Engineer: The target is a Sigma 54 modulation protein / S30EA ribosomal protein from Rosistilla, possibly a single domain of it: MPMQIHLVDESSNAELADYLRNRIASAVGSLKHPLEYVEVELRDDPAQPDRMRVCDIDMKLFPRGWIYVNARSDDFHNAIDLAVARAGEVIKRTVVGEA

The starting binder is a nanobody, numbered sequentially along its chain: QVQLQESGGGLVQAGGSLRLSCAASGSFFRARATTWYRQAPGKQREWVATMDINEPPRYASSVEGRFTLSRDNAKNTVYLQMNSLKPEDTAVYYCNLHRFGKDYWGQGTQVTVSS

Predicted starting complex, target first:
């Protein structure tokens, strides 16, 4: 089944949205667990909105389950990279039972 | 979907302590960051602390070292332990959960610190 990526992006930056979609698609392609869909939000960190960016990722696992991760950085590309990496780590621990 | 309820506020003397609770109903609480804000009369709401899920808790500089966050996932509750309270901590404290452009707020709990 094709997976769908739903994006909420406060910046409305098309280049950033493309970067995010490519990073998610690449990471999902390397995962061994099927996903139903992914929801991502890019927003300013309310603690430091002028300097810090947040990437929130919700993943709906097939056939059931949800995973949420987030990451923050002073740069959206790095926040995306960190959040995507954390999502992969959480899926690995949830599905495989890693200690 | 999500309902939040703050509790634990009250009147306390300067130097005292209170523990606030933010209890949540809903399926996504334990998977989401929870933020505390406060608002004193005539002032704008200000950020106090955030209980993240993949990073250590974060605090405003005005409360760091005095306030501590903790979480009880079995009870779907985040706690804000407030020690060494000062009169300037007097405010209504709100907990907040953010999900994809939406903010969910509790109704607030009053904290009053007398000198």
């Amino acid at each position: 089944m094709p997976m769908q990526i739903h994006l909420v992006d406060e910046s409305s930056n098309a280049e950033l949205a493309d970067y995010l979609r490519n990073r998610i698609a690449s990471a999902v392609g390397s995962l061994k667990h099927p996903l139903e869909y992914v929801e991502v939000e890019l927003r300013d960190d309310p603690a430091q909105p002028d300097r810090m960016r947040v990437c929130d990722i919700d993943m709906k696992l097939f056939p059931r389950g949800w995973i949420y991760v987030n990451a923050r950085s002073d740069d959206f590309h790095n926040a995306i990279d960190l959040a995507v990496a954390r999502a992969g780590e959480v899926i690995k621990r949830t599905v495989v039972g890693e200690a | 979907q999500v309902q939040l309820q703050e509790s634990g506020g009250g009147l306390v003397q300067a130097g005292g302590s209170l523990r606030l609770s933010c209890a949540a109903s809903g399926s996504f609480f334990r998977a989401r960051a929870t933020t505390w804000y406060r608002q004193a009369p005539g002032k704008q709401r200000e950020w106090v602390a955030t209980m993240d899920i993949n990073e250590p808790p974060r605090y405003a500089s005005s409360v760091e070292g005095r306030f501590t966050l903790s979480r009880d996932n079995a009870k779907n509750t985040v706690y804000l332990q407030m020690n060494s309270l000062k009169p300037e901590d007097t405010a209504v404290y709100y907990c907040n959960l953010h999900r994809f452009g939406k903010d969910y707020w509790g109704q607030g709990t009053q904290v009053t610190v007398s000198s």

Where does it sit?

Analyst: Mostly against the target's strands, which present acidic Glu39, Glu41 and Asp58, aromatic Trp66 and Tyr68, and polar Asn70 and Arg72. A target loop around Ala47 and the helix bearing Arg86 complete the site. Every structure and outcome here is a prediction, unconfirmed by experiment.

Engineer: The first step is G101A, in CDR3. What does the glycine do?

Analyst: Its backbone hydrogen-bonds to the target's Glu41. The mutant ranks about level with the start, which remains the incumbent. Alanine keeps that bond, and its methyl group seems to be tolerated without adding anything.

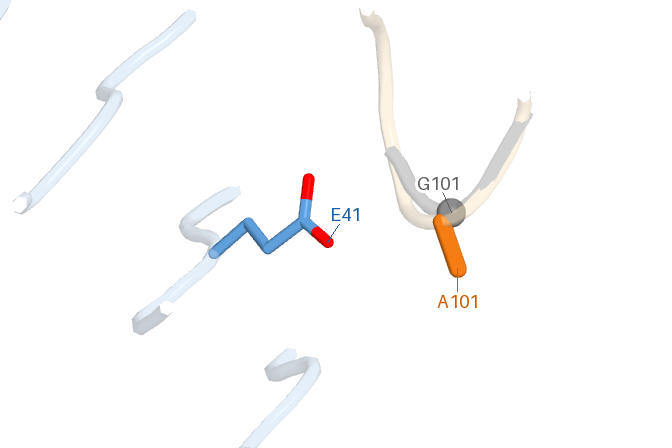
G101A beside target Glu41, with the old side chain gray, the new one orange and target residues blue. In every panel, a dashed line is a polar contact in that particular model; the discussion ignores those that don't recur across predictions.

Engineer: What about R58W, in CDR2?

Analyst: The binder's Arg58 forms a salt bridge with target Asp45 but also lies against target Arg72, a like charge. Tryptophan ranks far worse. No reliable pose emerges, so I can only infer that the rigid double ring is too bulky here.

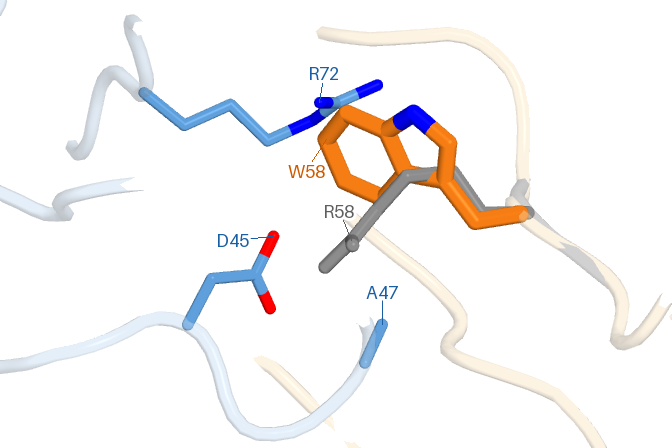
R58W overlaid on the earlier pose, near target Asp45, Ala47 and Arg72.

Engineer: And R58S, replacing the same arginine between target Asp45 and Arg72?

Analyst: Serine outperforms it in silico, giving a new incumbent. It hydrogen-bonds to target Gln48, which the binder's framework Trp47 now also touches. The binder's Asp52 settles against target Arg72, and its Glu55 pairs with target Arg51. Removing a long, positive side chain probably lets these acids reach the target's arginines, outweighing the lost salt bridge.

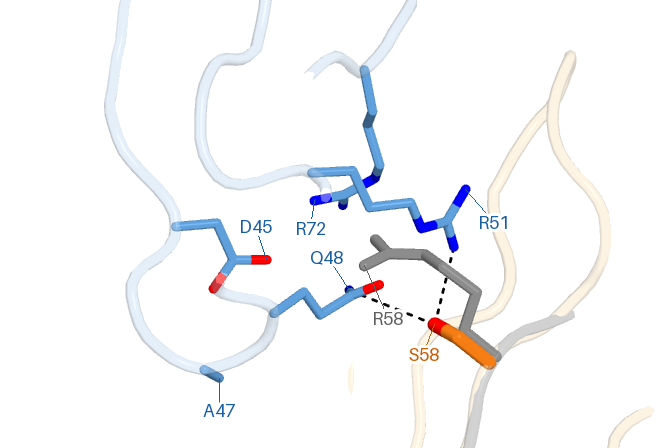
R58S with target Asp45, Gln48, Arg51 and Arg72.

Engineer: How does H98Y fare, in CDR3?

Analyst: His98 hydrogen-bonds to target Glu41 and rests against target Arg43. Tyrosine is far inferior by the score, and the complex has no dependable arrangement. Its longer ring may be unable to place a hydrogen-bond donor where histidine does.

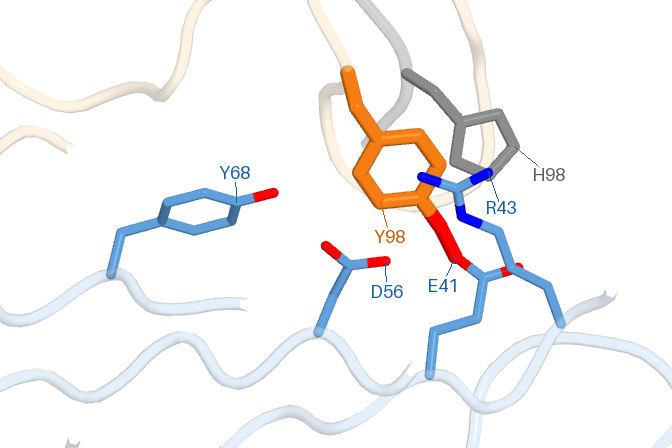
H98Y with target Glu41, Arg43, Asp56 and Tyr68.

Engineer: Next is D52Y, in CDR2.

Analyst: In the incumbent, Asp52 hydrogen-bonds to target Asn70 and forms a salt bridge with target Arg72. The mutant underperforms badly in silico, and its placement is uncertain. Tyrosine removes the charge and adds bulk, and either could be responsible.

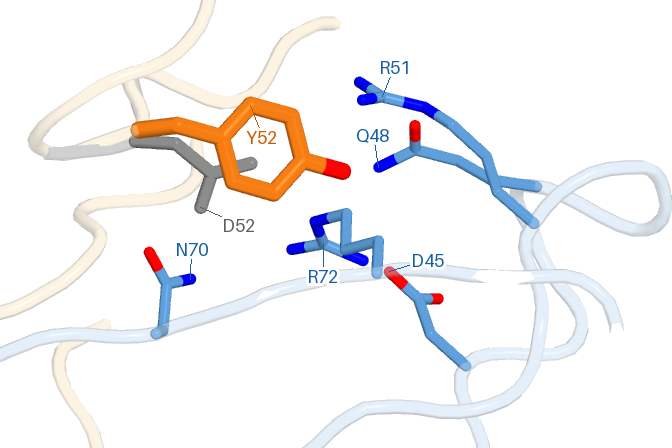
D52Y overlaid on the earlier pose, near target Arg51, Asn70 and Arg72.

Engineer: What happens with F100Y, in CDR3?

Analyst: Phe100 lies across the target's Val8, Glu39, Val40, Glu41 and Asp58, while its backbone hydrogen-bonds to Glu41. Tyrosine ranks much worse, with no trustworthy pose. The only addition is a hydroxyl, which suggests that this spot lacks room or a partner for a polar tip.

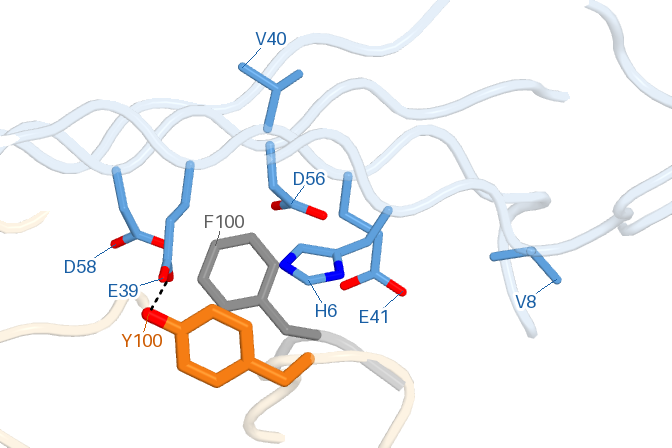
F100Y with target Val8, Glu39, Val40, Glu41 and Asp58.

Engineer: And its neighbour, with R99Y?

Analyst: Arg99 makes salt bridges to the target's Glu39 and Asp58. By the score, tyrosine is greatly inferior, and the binder finds no convincing position. A neutral ring presumably cannot replace a positive charge between these carboxylates.

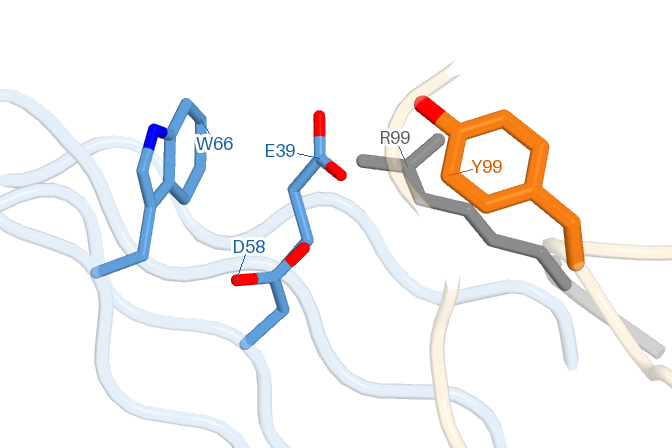
R99Y with target Glu39, Asp58 and Trp66.

Engineer: What about R32Y in CDR1 together with F100I?

Analyst: Arg32 pairs with target Asp58 and leans on target Tyr68, while Phe100 covers the patch around target Val40. The double mutant ranks far worse, and its pose shifts. Tyr32 still touches Tyr68 but has no salt bridge. Ile100 keeps target Glu39, Val40 and Glu41, yet loses Val8, Asp58 and the backbone bond.

The binder's Phe28 also leaves target Trp66, and its Trp47 leaves the target loop, although its Asn54 gains a bond to Tyr68's backbone. Lost charge and a branched shape are both plausible causes, and I can't separate them.

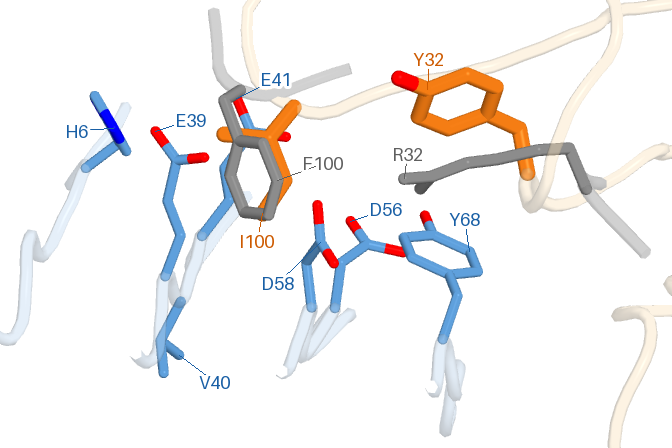
R32Y and F100I with target Glu39, Val40, Glu41, Asp58 and Tyr68.

Engineer: Suppose R32Y comes with D52E instead.

Analyst: That alters the binder's links to target Asp58 and Tyr68 at one position, and to Asn70 and Arg72 at the other. The pair underperforms by a wide margin in silico, with no clear pose. Glutamate keeps the charge but may overreach. Since Arg32 is lost too, neither mutation can be blamed alone.

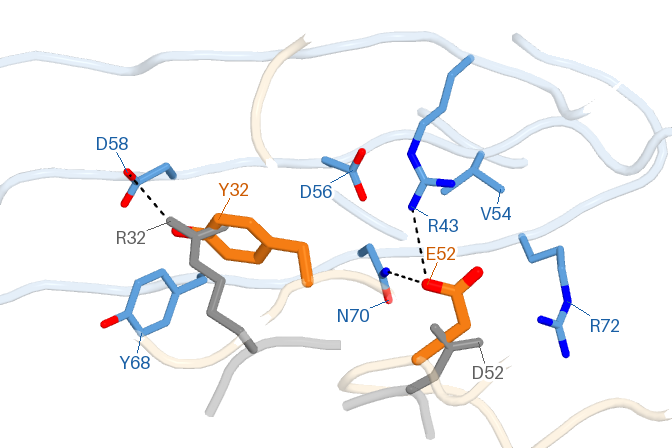
R32Y and D52E with target Asp58, Tyr68, Asn70 and Arg72.

Engineer: How about H98R?

Analyst: This again replaces the histidine touching target Glu41 and Arg43. Arginine ranks much worse, and its contacts can't be read reliably. It might pair with Glu41, but it could also repel Arg43. As tyrosine fares poorly too, histidine's compact size may be what suits this position.

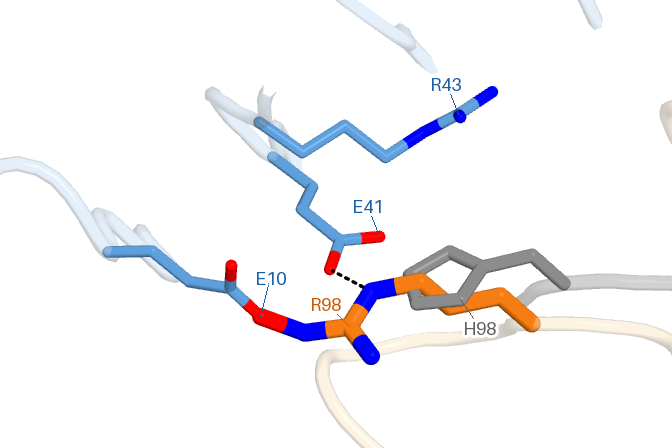
H98R with target Glu10, Glu41 and Arg43.

Engineer: What does D52G do?

Analyst: It removes the side chain that engages target Asn70 and Arg72. The result is far inferior by the score, without a settled pose. Glycine may loosen the loop, but it adds no bulk, so the lost carboxylate is the simplest explanation shared with D52Y.

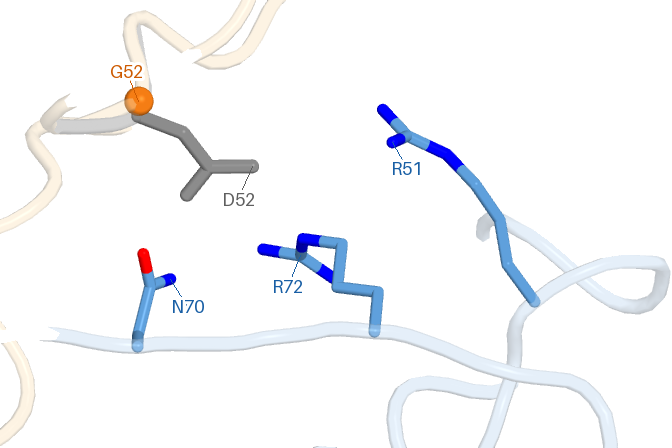
D52G overlaid on the earlier pose, near target Arg51, Asn70 and Arg72.

Engineer: And D52T combined with F100Y?

Analyst: Asp52 holds target Asn70 and Arg72, and Phe100 sits over target Val8 and the Glu39 to Glu41 stretch. This variant also ranks far worse and lacks a credible pose. F100Y causes a large drop by itself, so we learn little about threonine.

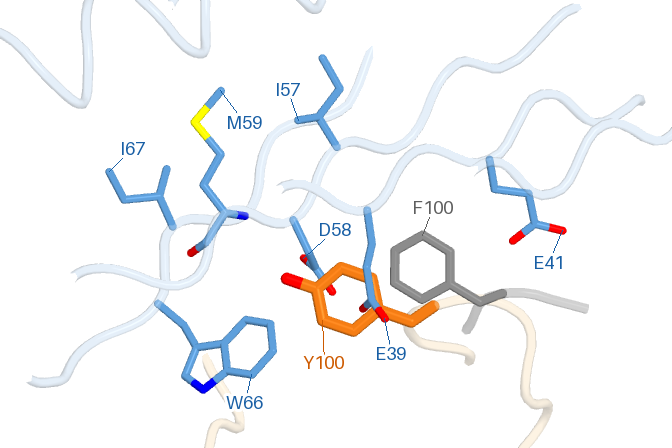
F100Y from the double mutant, overlaid on the earlier pose near target Glu39, Glu41, Asp58 and Trp66.

Engineer: Next is A33T, in CDR1.

Analyst: Ala33 only grazes target Tyr68. Threonine is superior by the score and joins Ser58 in the new incumbent. It hydrogen-bonds to target Asn70, and the binder's Ile53 extends its packing to target Val69 and Asn70, though its Phe28 loses target Trp66. The gain likely comes from a small polar group reaching a partner that alanine cannot use.

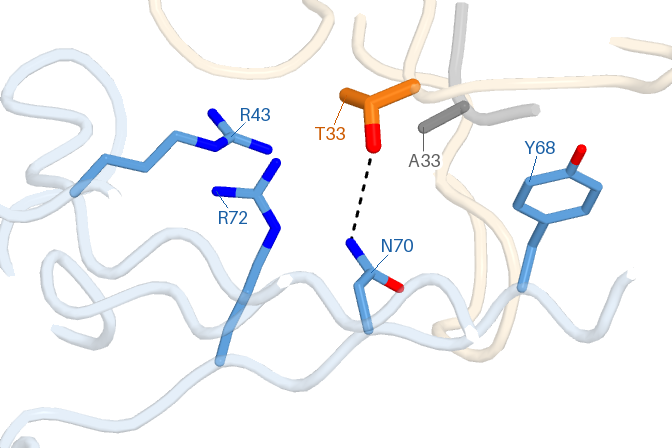
A33T with target Arg43, Tyr68, Asn70 and Arg72.

Engineer: What about R30N in CDR1 with I53P in CDR2?

Analyst: Arg30 just brushes target Tyr68, whereas Ile53 lies along target Tyr68, Val69 and Asn70. Together the mutations underperform heavily in silico, leaving the pose unresolved. Proline could distort CDR2 and give up that packing, but the loss of Arg30 may matter as well.

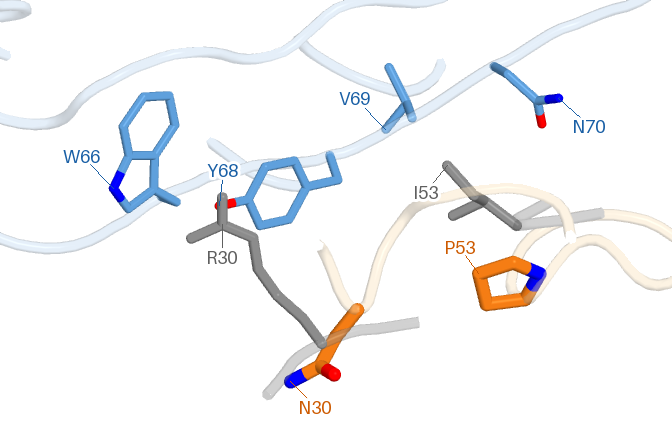
R30N and I53P overlaid on the earlier pose, near target Trp66, Tyr68, Val69 and Asn70.

Engineer: Then take R30A on its own.

Analyst: The arginine has only that light touch on target Tyr68. Alanine ranks far worse. It makes no stable contact, and the binder's Ile53 and Asn54 lose their packing and backbone bond, respectively, with target Asn70. Arg30's own contact doesn't explain so large a drop; perhaps it helps position the neighbouring loop.

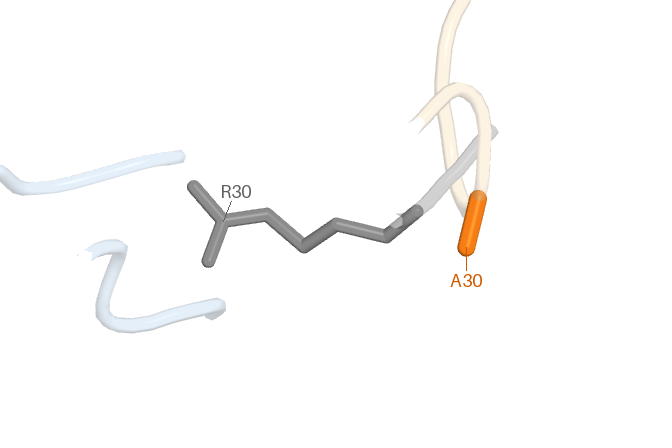
R30A, with the old binder overlaid on the new pose and no target residue close enough to draw.

Engineer: How does F100N compare?

Analyst: In this incumbent, Phe100 rests on target Glu39, Val40, Glu41 and Asp58 and keeps its backbone bond to Glu41. Asparagine is much inferior by the score, with no well-defined pose. A short amide probably covers this surface poorly and, like tyrosine, brings polarity where a nonpolar group fits.

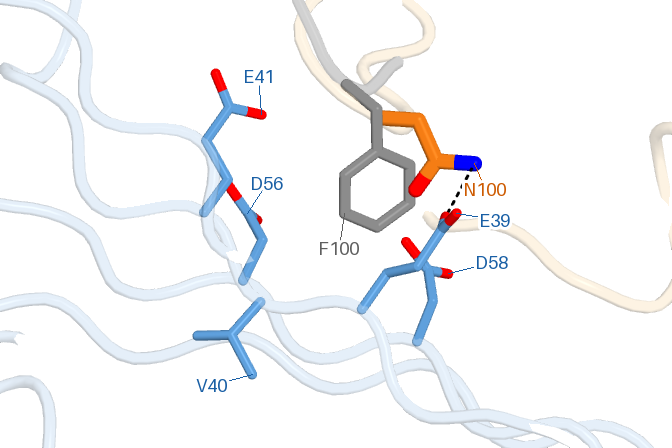
F100N with target Glu39, Val40, Glu41 and Asp58.

Engineer: And A31P in CDR1 with F100M?

Analyst: Ala31 has no consistent target contact, and Phe100 occupies the same patch around target Val40. This pair ranks better and becomes the incumbent. Met100 touches target Val8, Glu39, Val40 and Glu41 and preserves the backbone bond, while the binder's Ile53 slips off target Asn70. Pro31 has no steady contact either. Flexible, nonpolar methionine may fit the surface well, or proline may stiffen CDR1; the credit can't be assigned to one.

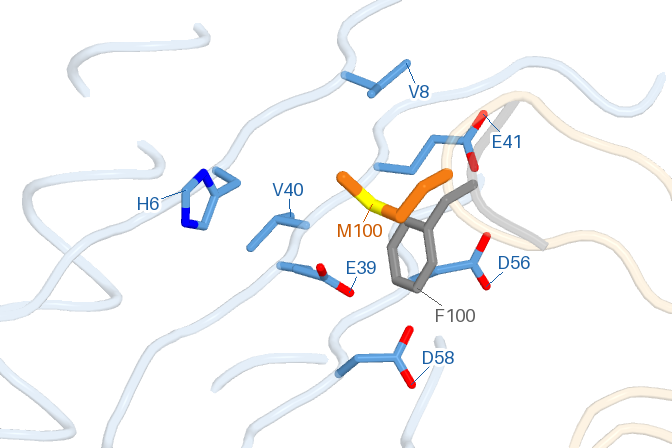
F100M from the double mutant, with target Val8, Glu39, Val40 and Glu41.

Engineer: Which design is best overall?

Analyst: The one carrying A31P, A33T, R58S and F100M. It ranks far better than the start, with moderate confidence in its predicted interface: QVQLQESGGGLVQAGGSLRLSCAASGSFFRPRTTTWYRQAPGKQREWVATMDINEPPSYASSVEGRFTLSRDNAKNTVYLQMNSLKPEDTAVYYCNLHRMGKDYWGQGTQVTVSS

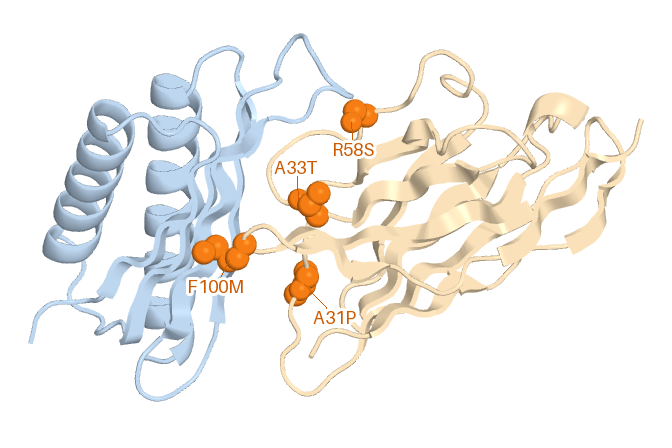
The final complex, with the target pale blue, the binder pale orange and side chains that differ from the start as orange spheres.

Engineer: So what does this target want from a binder?

Analyst: The predictions favor matching each patch's charge with side chains that fit closely. At the target's acidic patch, that means binder Arg99 facing Glu39, Arg32 facing Asp58 and compact His98 bonding to Glu41, though Arg32 is never changed alone. Binder position 100 suits a nonpolar residue over target Val8 and Val40, either phenylalanine or, alongside Pro31, methionine, with its backbone bonded to Glu41.

On the basic side, they favor binder Asp52 against target Arg72, with Glu55 retained near target Arg51 and Arg86. Small hydroxyl residues do well: binder Thr33 for target Asn70, and Ser58 for target Gln48. The binder's Arg30, Arg32 and Ile53 surround target Tyr68 in the final model, and Arg30 is worth keeping despite its modest initial contact.

In the binder, the predictions argue against tryptophan or arginine at 58, longer side chains at 98, polar ones at 100, and removing the charge at 52 or 99. Every variant that introduces tyrosine or tryptophan ranks far worse, so extra aromatic bulk looks like a poor bet at these positions.